The target is a DUF3892 domain-containing protein from the Pseudomonas syringae group: MADYQITCITLSGSKSHDRITQVGNASVPWSLSTAEAVKRIDAKTDTFYVMDAYGRRANVGVVRPAQGLPYLRTFADSVWTDNLLSLGSC

The starting design is a 92-residue minibinder: QQQQREQELKEKFMYIVKSPELRANPEAQERKFAEFLEEAAEAGLLLELARHFMPDEAERNPNASPEQLRAILESARENIEDFLEIAARRRA

Here is the predicted structure of the unmutated complex.
């Protein structure tokens, strides 16, 4: 099972979690669409995370809204956080 | 007072979702969660709790009915169970 740090995102419009279309890491490098990242998380083959400003890990999970497509968001201490939106563009 | 009740309800939500006994007994967990929803509705805090646990959904539905807010919180329970599994696989 692979564990990847996300360091960048691509947005399709406004700065919102449901507008993130790509996640990646410019240093490695790698990039995945949101749909592919969701697929890998659901298949339990990969995990993804973002490091916060204090060096703490925020894991990436899948939000499944009542309407609309699944999207990615970080969580820490069992609550959602905004760490993905703080990242720069891929 | 309202902030304290809100915090108590946030903690109750997490207890219900994280409790190993309730996770092993879905019917008991659902009954406890129904109690949580009733307490949150009685306290007038459904929106505040939805904003906490599912902020994107609450933001996209600013005029959500109590029924919609309950549905949002039910989805939060399921999503957070998935997050707990991810966290258990990767120690933070």

The binder sets its fifth and sixth helices against a group of target strands and their flanking loops. From helix 6, F83 rests on the target's G61, F75 and W80. From helix 5, D56 and R60 form salt bridges with the target's R73 and D18, respectively. All structures and binding effects described here are computed, not measured. Each candidate is compared with the baseline, the best design so far, and residues belong to the binder unless assigned to the target.

Following E57→D, the complex is predicted to be about equally stable. The glutamate in helix 5 only grazes the target's P65, A66 and Y71, whereas the shorter aspartate lies against that proline and hydrogen-bonds to the alanine's backbone. Elsewhere, N79 gains contact with target R64 while P55 loses target W80. These changes may offset each other, and the baseline stands.

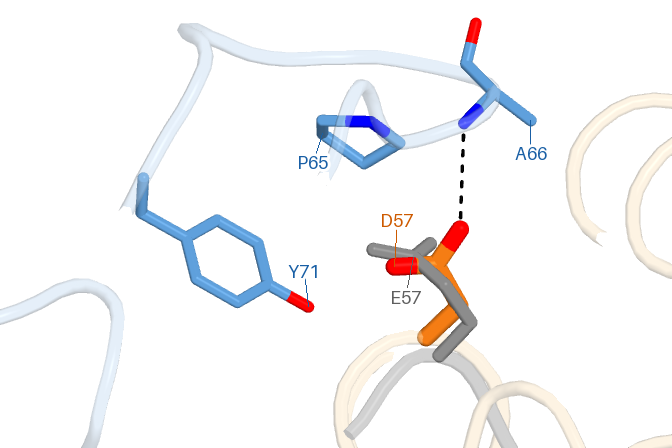
E57→D beside target P65, A66 and Y71, with the old side chain gray, the new one orange and target residues blue. The close-ups each come from a single predicted structure, whose polar contacts are dashed; some don't hold up in repeat predictions, and the text doesn't count them.

Adding R60→Q should make little difference to binding. Neutral glutamine gives up the arginine's salt bridge and merely brushes target D18, and F83 loses contact with target W80. The salt bridge therefore seems to contribute little on balance. The swap is not kept.

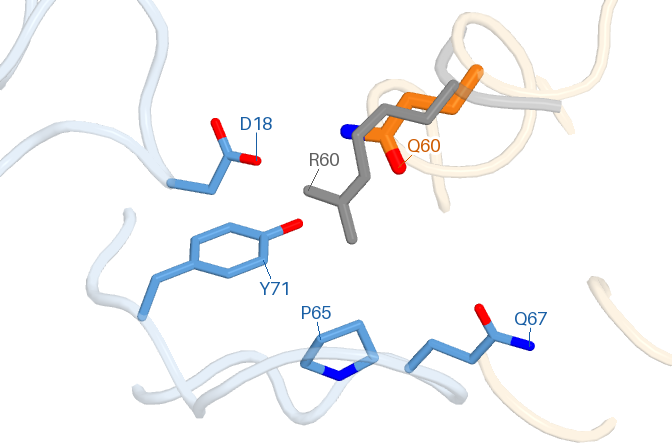
R60→Q with target D18, P65, Q67 and Y71.

With P55→W + D56→L + F83→W, the binder is expected to bind less strongly. In the baseline, P55 touches target R73 and W80, D56 makes polar bonds, and F83 covers the target's aromatic patch. The candidate cannot be placed reliably, so its contacts are unknown. Added bulk and lost charge are both plausible causes, but no single swap can be blamed.

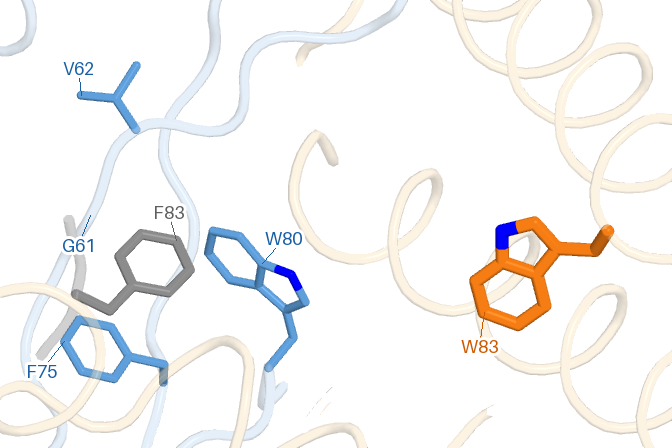
F83→W laid onto the earlier design's pose, with target G61, V62, F75 and W80.

For M14→H + R60→Y, the predicted outcome is a loss of affinity. The original methionine lies against target S78, and the arginine pairs with target D18. Rigid rings may fit these places less readily than flexible chains, although there is no dependable model of the new complex to show this or to separate the swaps.

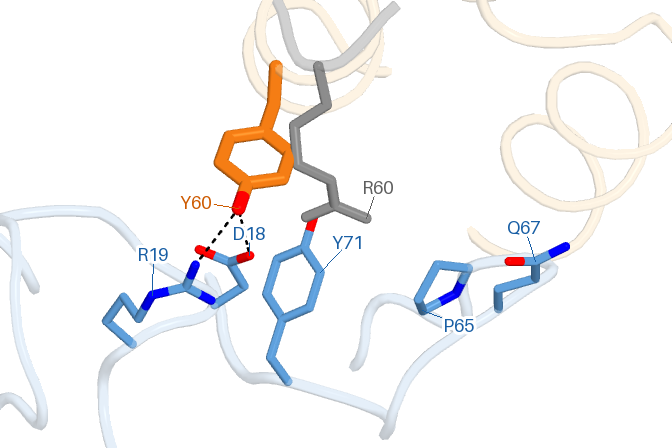
R60→Y among target D18, R19, P65, Q67 and Y71.

Modelled on its own, F83→E appears to impair binding. Phenylalanine offers a flat, nonpolar face to target G61 and the rings of target F75 and W80. The candidate's placement is uncertain, but a carboxylate here would probably have to shed water while replacing little of that packing.

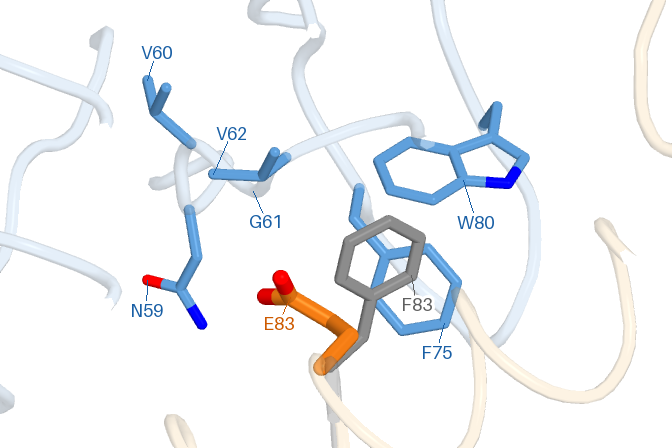
F83→E with target N59, G61, F75 and W80.

After D56→W, the computed complex is less stable. Aspartate hydrogen-bonds to target H17 and Y71 and pairs with target R73. No trustworthy arrangement emerges for tryptophan, which is presumably too large for this polar site and has no charge to offer the arginine. The starting design remains the baseline.

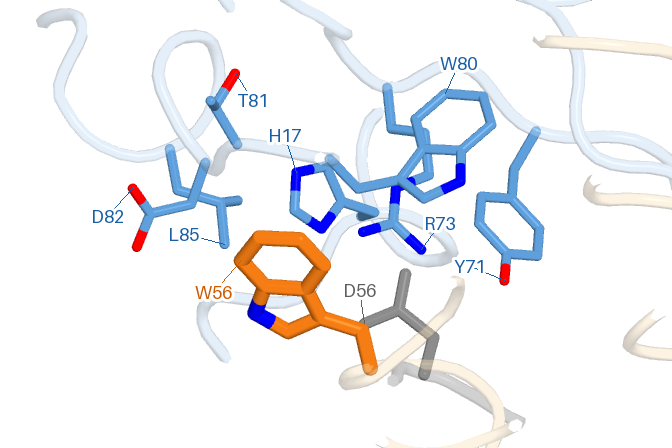
D56→W near target H17, Y71, R73 and W80.

Introducing A87→E should make binding much tighter. Alanine in helix 6 scarcely reaches target N59, while glutamate is long enough to accept a hydrogen bond from its amide. The gain comes even though P55 and F83 lose contact with target W80, and E85 loses a salt bridge to target K44. The new bond may help seat the helix in a more favorable position. E87 joins the baseline.

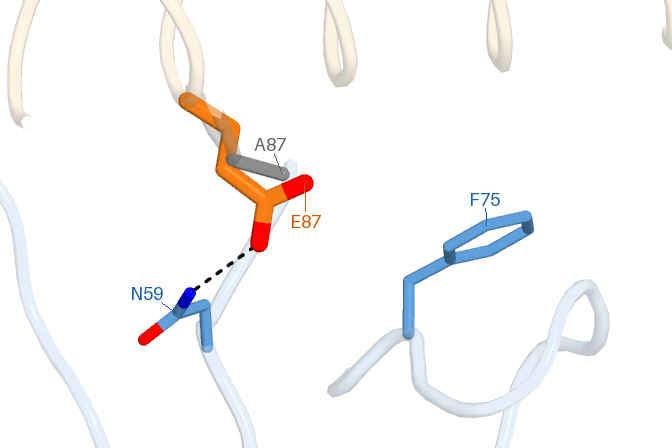
A87→E beside target N59 and F75.

If this baseline receives I86→N, it is predicted to bind less strongly. Isoleucine now makes only glancing contact with target I41 and T47, and asparagine forms a hydrogen bond to target K44. A new bond need not be a net gain: asparagine is costly to remove from water and is a poor helix former, and either property could outweigh it. I86 stays.

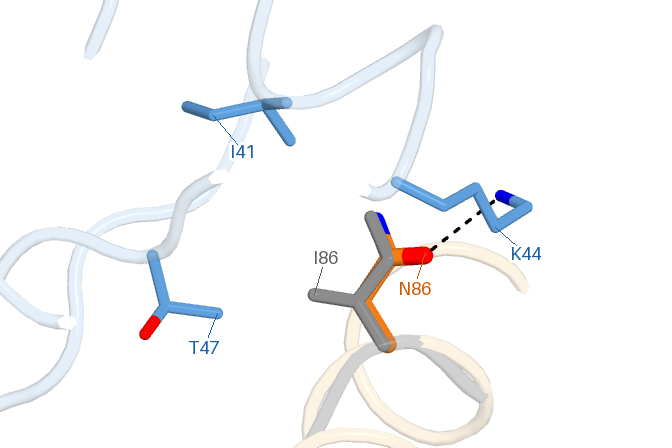
I86→N with target I41, K44 and T47.

The candidate E57→K gives a large predicted loss of affinity. In the current baseline, glutamate rests on target P65 and hydrogen-bonds to the backbone of target A66. Lysine reverses the charge and cannot accept such a bond. It may therefore release this target loop, though the model settles on no clear binding position.

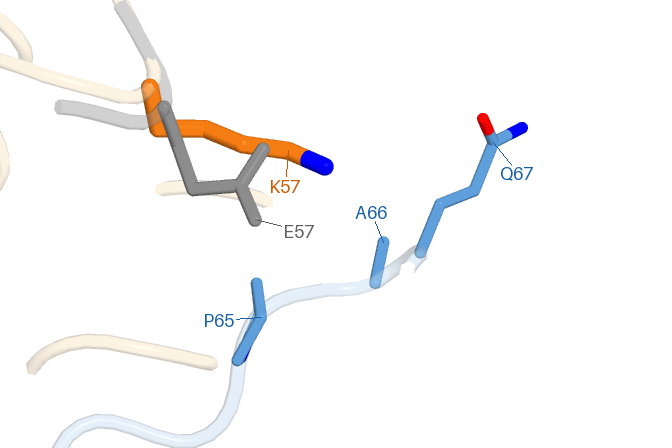
E57→K laid onto the earlier design's pose, with target P65, A66 and Q67.

When F83→Y is modelled, binding appears essentially unaffected. Phenylalanine covers target N59, V60, G61 and F75, and tyrosine keeps most of that surface while adding a hydrogen bond to target N59. Meanwhile E87 loses its own bond to that residue, and the packing of E57 on target P65 and of R89 on target M1 disappears. One polar partner seems to stand in for another, and the baseline retains F83.

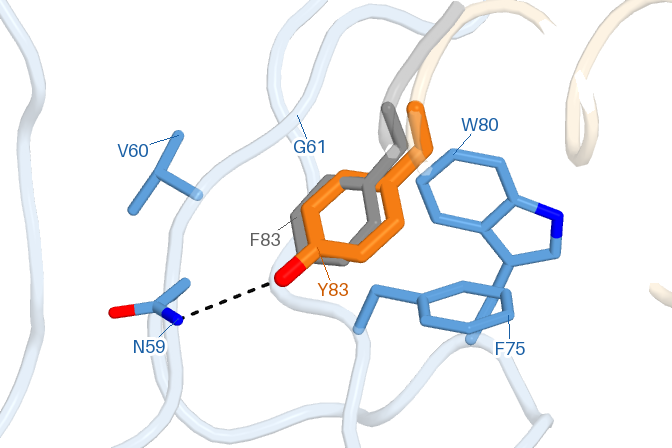
F83→Y with target N59, V60, G61, F75 and W80.

Following H52→N + E57→D, the complex is predicted to be more stable. Histidine in helix 4 leans on target V79, while the smaller asparagine only skims target S78 and V79. D57 preserves the glutamate's contacts with target P65 and A66, and P55 regains target W80. Shorter side chains may let the binder settle more comfortably. The earlier neutral result for E57→D points toward position 52, but that was on a different baseline, so the credit stays with the pair. Both swaps are carried forward.

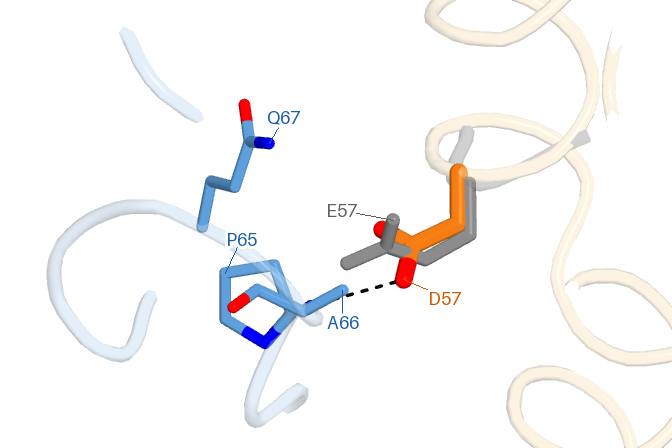
E57→D alongside target P65, A66 and Q67.

Adding P55→M should make binding much weaker. Proline sits at the start of helix 5 against target W80, and the methionine candidate has no well-defined position on the target. Proline both restricts the backbone and presents a compact ring to the tryptophan, so a long, flexible replacement probably sacrifices shape as well as packing.

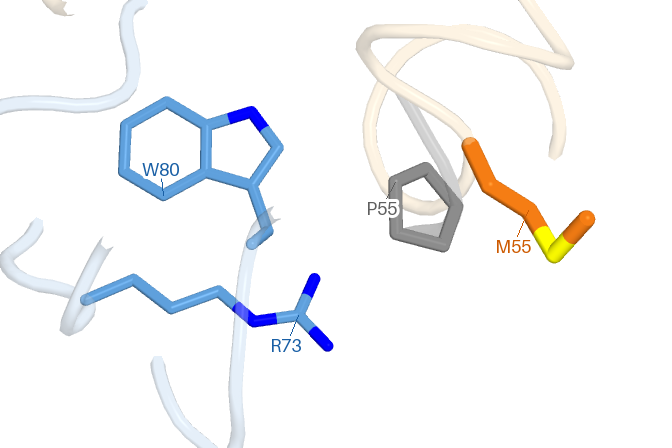
P55→M next to target R73 and W80.

With R60→K + F83→L, the binder is expected to bind far less strongly. Lysine preserves the salt bridge to target D18. Leucine keeps target F75 but leaves the target's N59, V60 and G61 for its S78 and W80. The surrounding interface shifts too: I86 and E87 move onto target F75, and E87 bonds to the backbone of target D77, while M14, M54 and S75 lose target S78, V63 and R64, respectively. Removing the flat ring could explain this rearrangement, but neither swap is tested alone, and neither is kept.

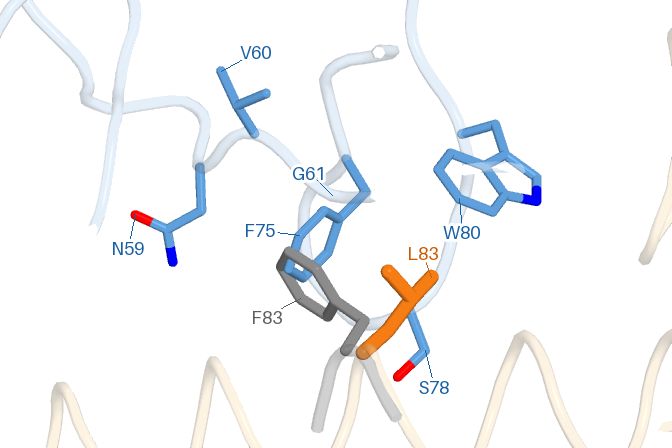
F83→L among target N59, V60, G61, F75, S78 and W80.

For E11→K + A28→E + S75→L, the predicted outcome is a gain of affinity. Positions 11 and 28 make no lasting contact with the target before or after. In helix 6, serine's hydrogen bond to the backbone of target R64 gives way to leucine packing against target P65 and A66. Covering these nonpolar loop residues is the most visible explanation, though the charge swaps could act indirectly. All three enter the baseline.

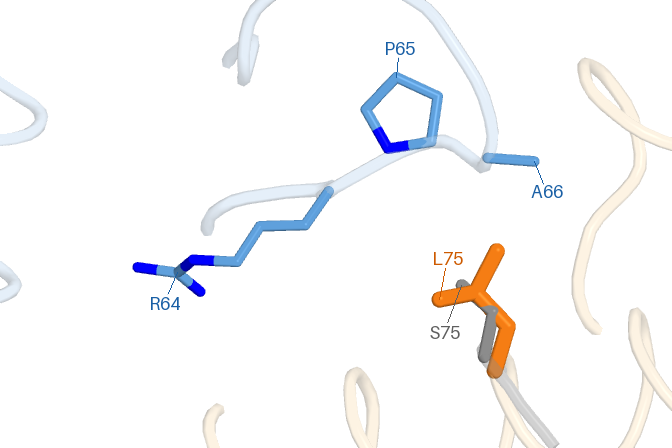
S75→L with target R64, P65 and A66.

Modelled together, D57→E + I86→A appear to leave binding about the same. Glutamate keeps the backbone bond to target A66 without the packing on target P65, and alanine gives up the isoleucine's contact with target K44. Unless the swaps compensate for each other, neither the acid's length nor bulk at position 86 matters much. The baseline is unchanged.

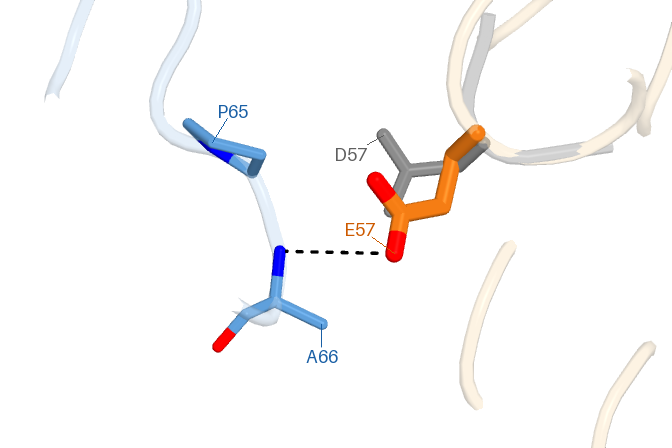
D57→E beside target P65 and A66.

After M14→W + D57→E + R60→Y, the computed complex is much less stable. The baseline residues engage the target's S78, its P65 and A66, and its D18, respectively, but the candidate's contacts cannot be assigned with confidence. Because glutamate is tolerated at position 57 elsewhere, suspicion falls on the rings at 14 and 60, whose effects again cannot be separated.

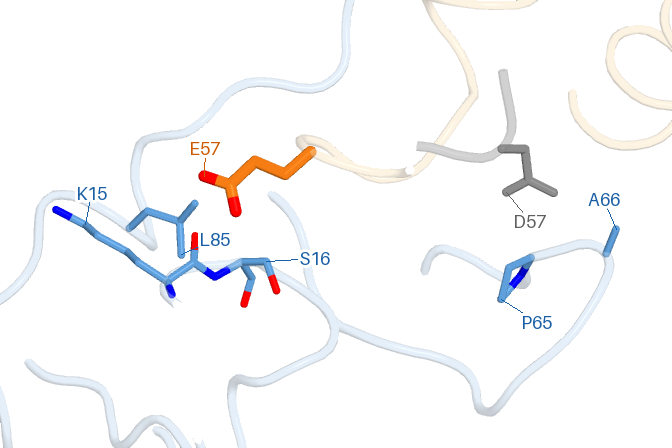
D57→E laid onto the earlier design's pose, with target K15, S16, P65, A66 and L85.

Introducing R90→Y should make binding weaker. Arginine lies along target T47 and R57, despite sharing the latter's positive charge. Tyrosine removes that repulsion and both touches and hydrogen-bonds to target D3 and R57, while I86 shifts from target K44 to target I41. These contacts look favorable and do not explain the loss. R90 stays.

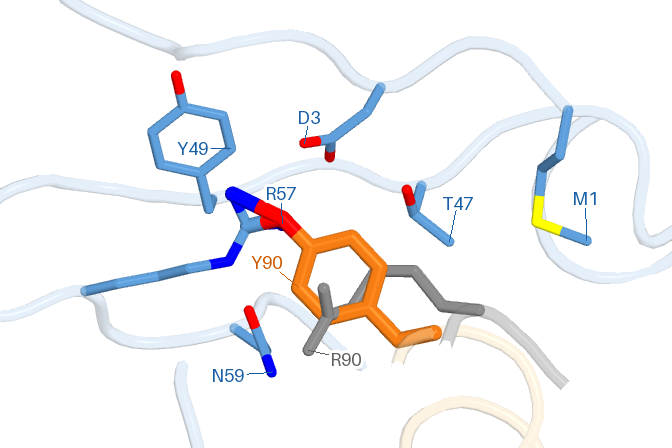
R90→Y with target D3, T47, Y49 and R57.

The best design overall carries E11→K + A28→E + H52→N + E57→D + S75→L + A87→E. Its interface is modelled with confidence, and it is predicted to bind far better than the starting design.

Its sequence is: QQQQREQELKKKFMYIVKSPELRANPEEQERKFAEFLEEAAEAGLLLELARNFMPDDAERNPNASPEQLRAILELARENIEDFLEIEARRRA

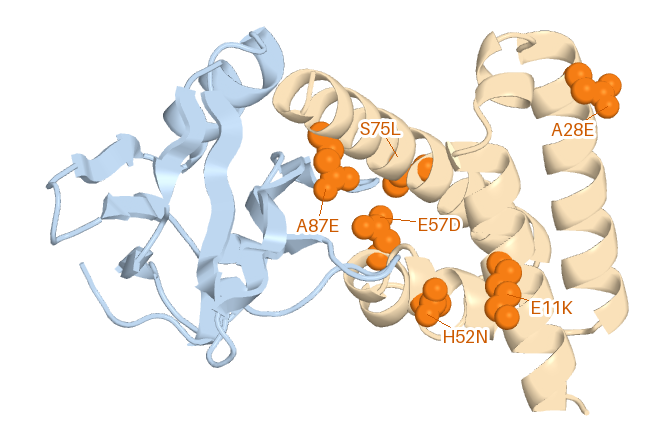
The whole final complex, with the target pale blue, the binder pale orange and side chains that differ from the start as orange spheres.

For this target, the predictions favor a helix 6 that combines flat packing with a polar partner for target N59. Position 83 calls for phenylalanine or tyrosine over target G61 and F75, and glutamate at 87 brings the clearest gain from a single swap. In the best design, I80 also covers target F75 and W80, N79 and D82 engage target R64, and the backbone of F53 bonds to target W80, although none of these binder positions is tested.

Along helix 5, the predictions favor proline at 55, aspartate at 56 facing target Y71 and R73, and either acid at 57 to meet the backbone of target A66. Leucine at 75 against the same target loop and asparagine at 52 each belong to a favorable combination. Arginine is preferred to tyrosine at 90, while the salt bridge at 60 appears dispensable.

The swaps to avoid, by the same predictions, are methionine at 55, tryptophan at 56, lysine at 57, glutamate at 83 and asparagine at 86. Combinations that put leucine or tryptophan at 83, or rings at both 14 and 60, also fare poorly. An added hydrogen bond is no guarantee of improvement, and it seems to help only where the side chain also suits its surroundings.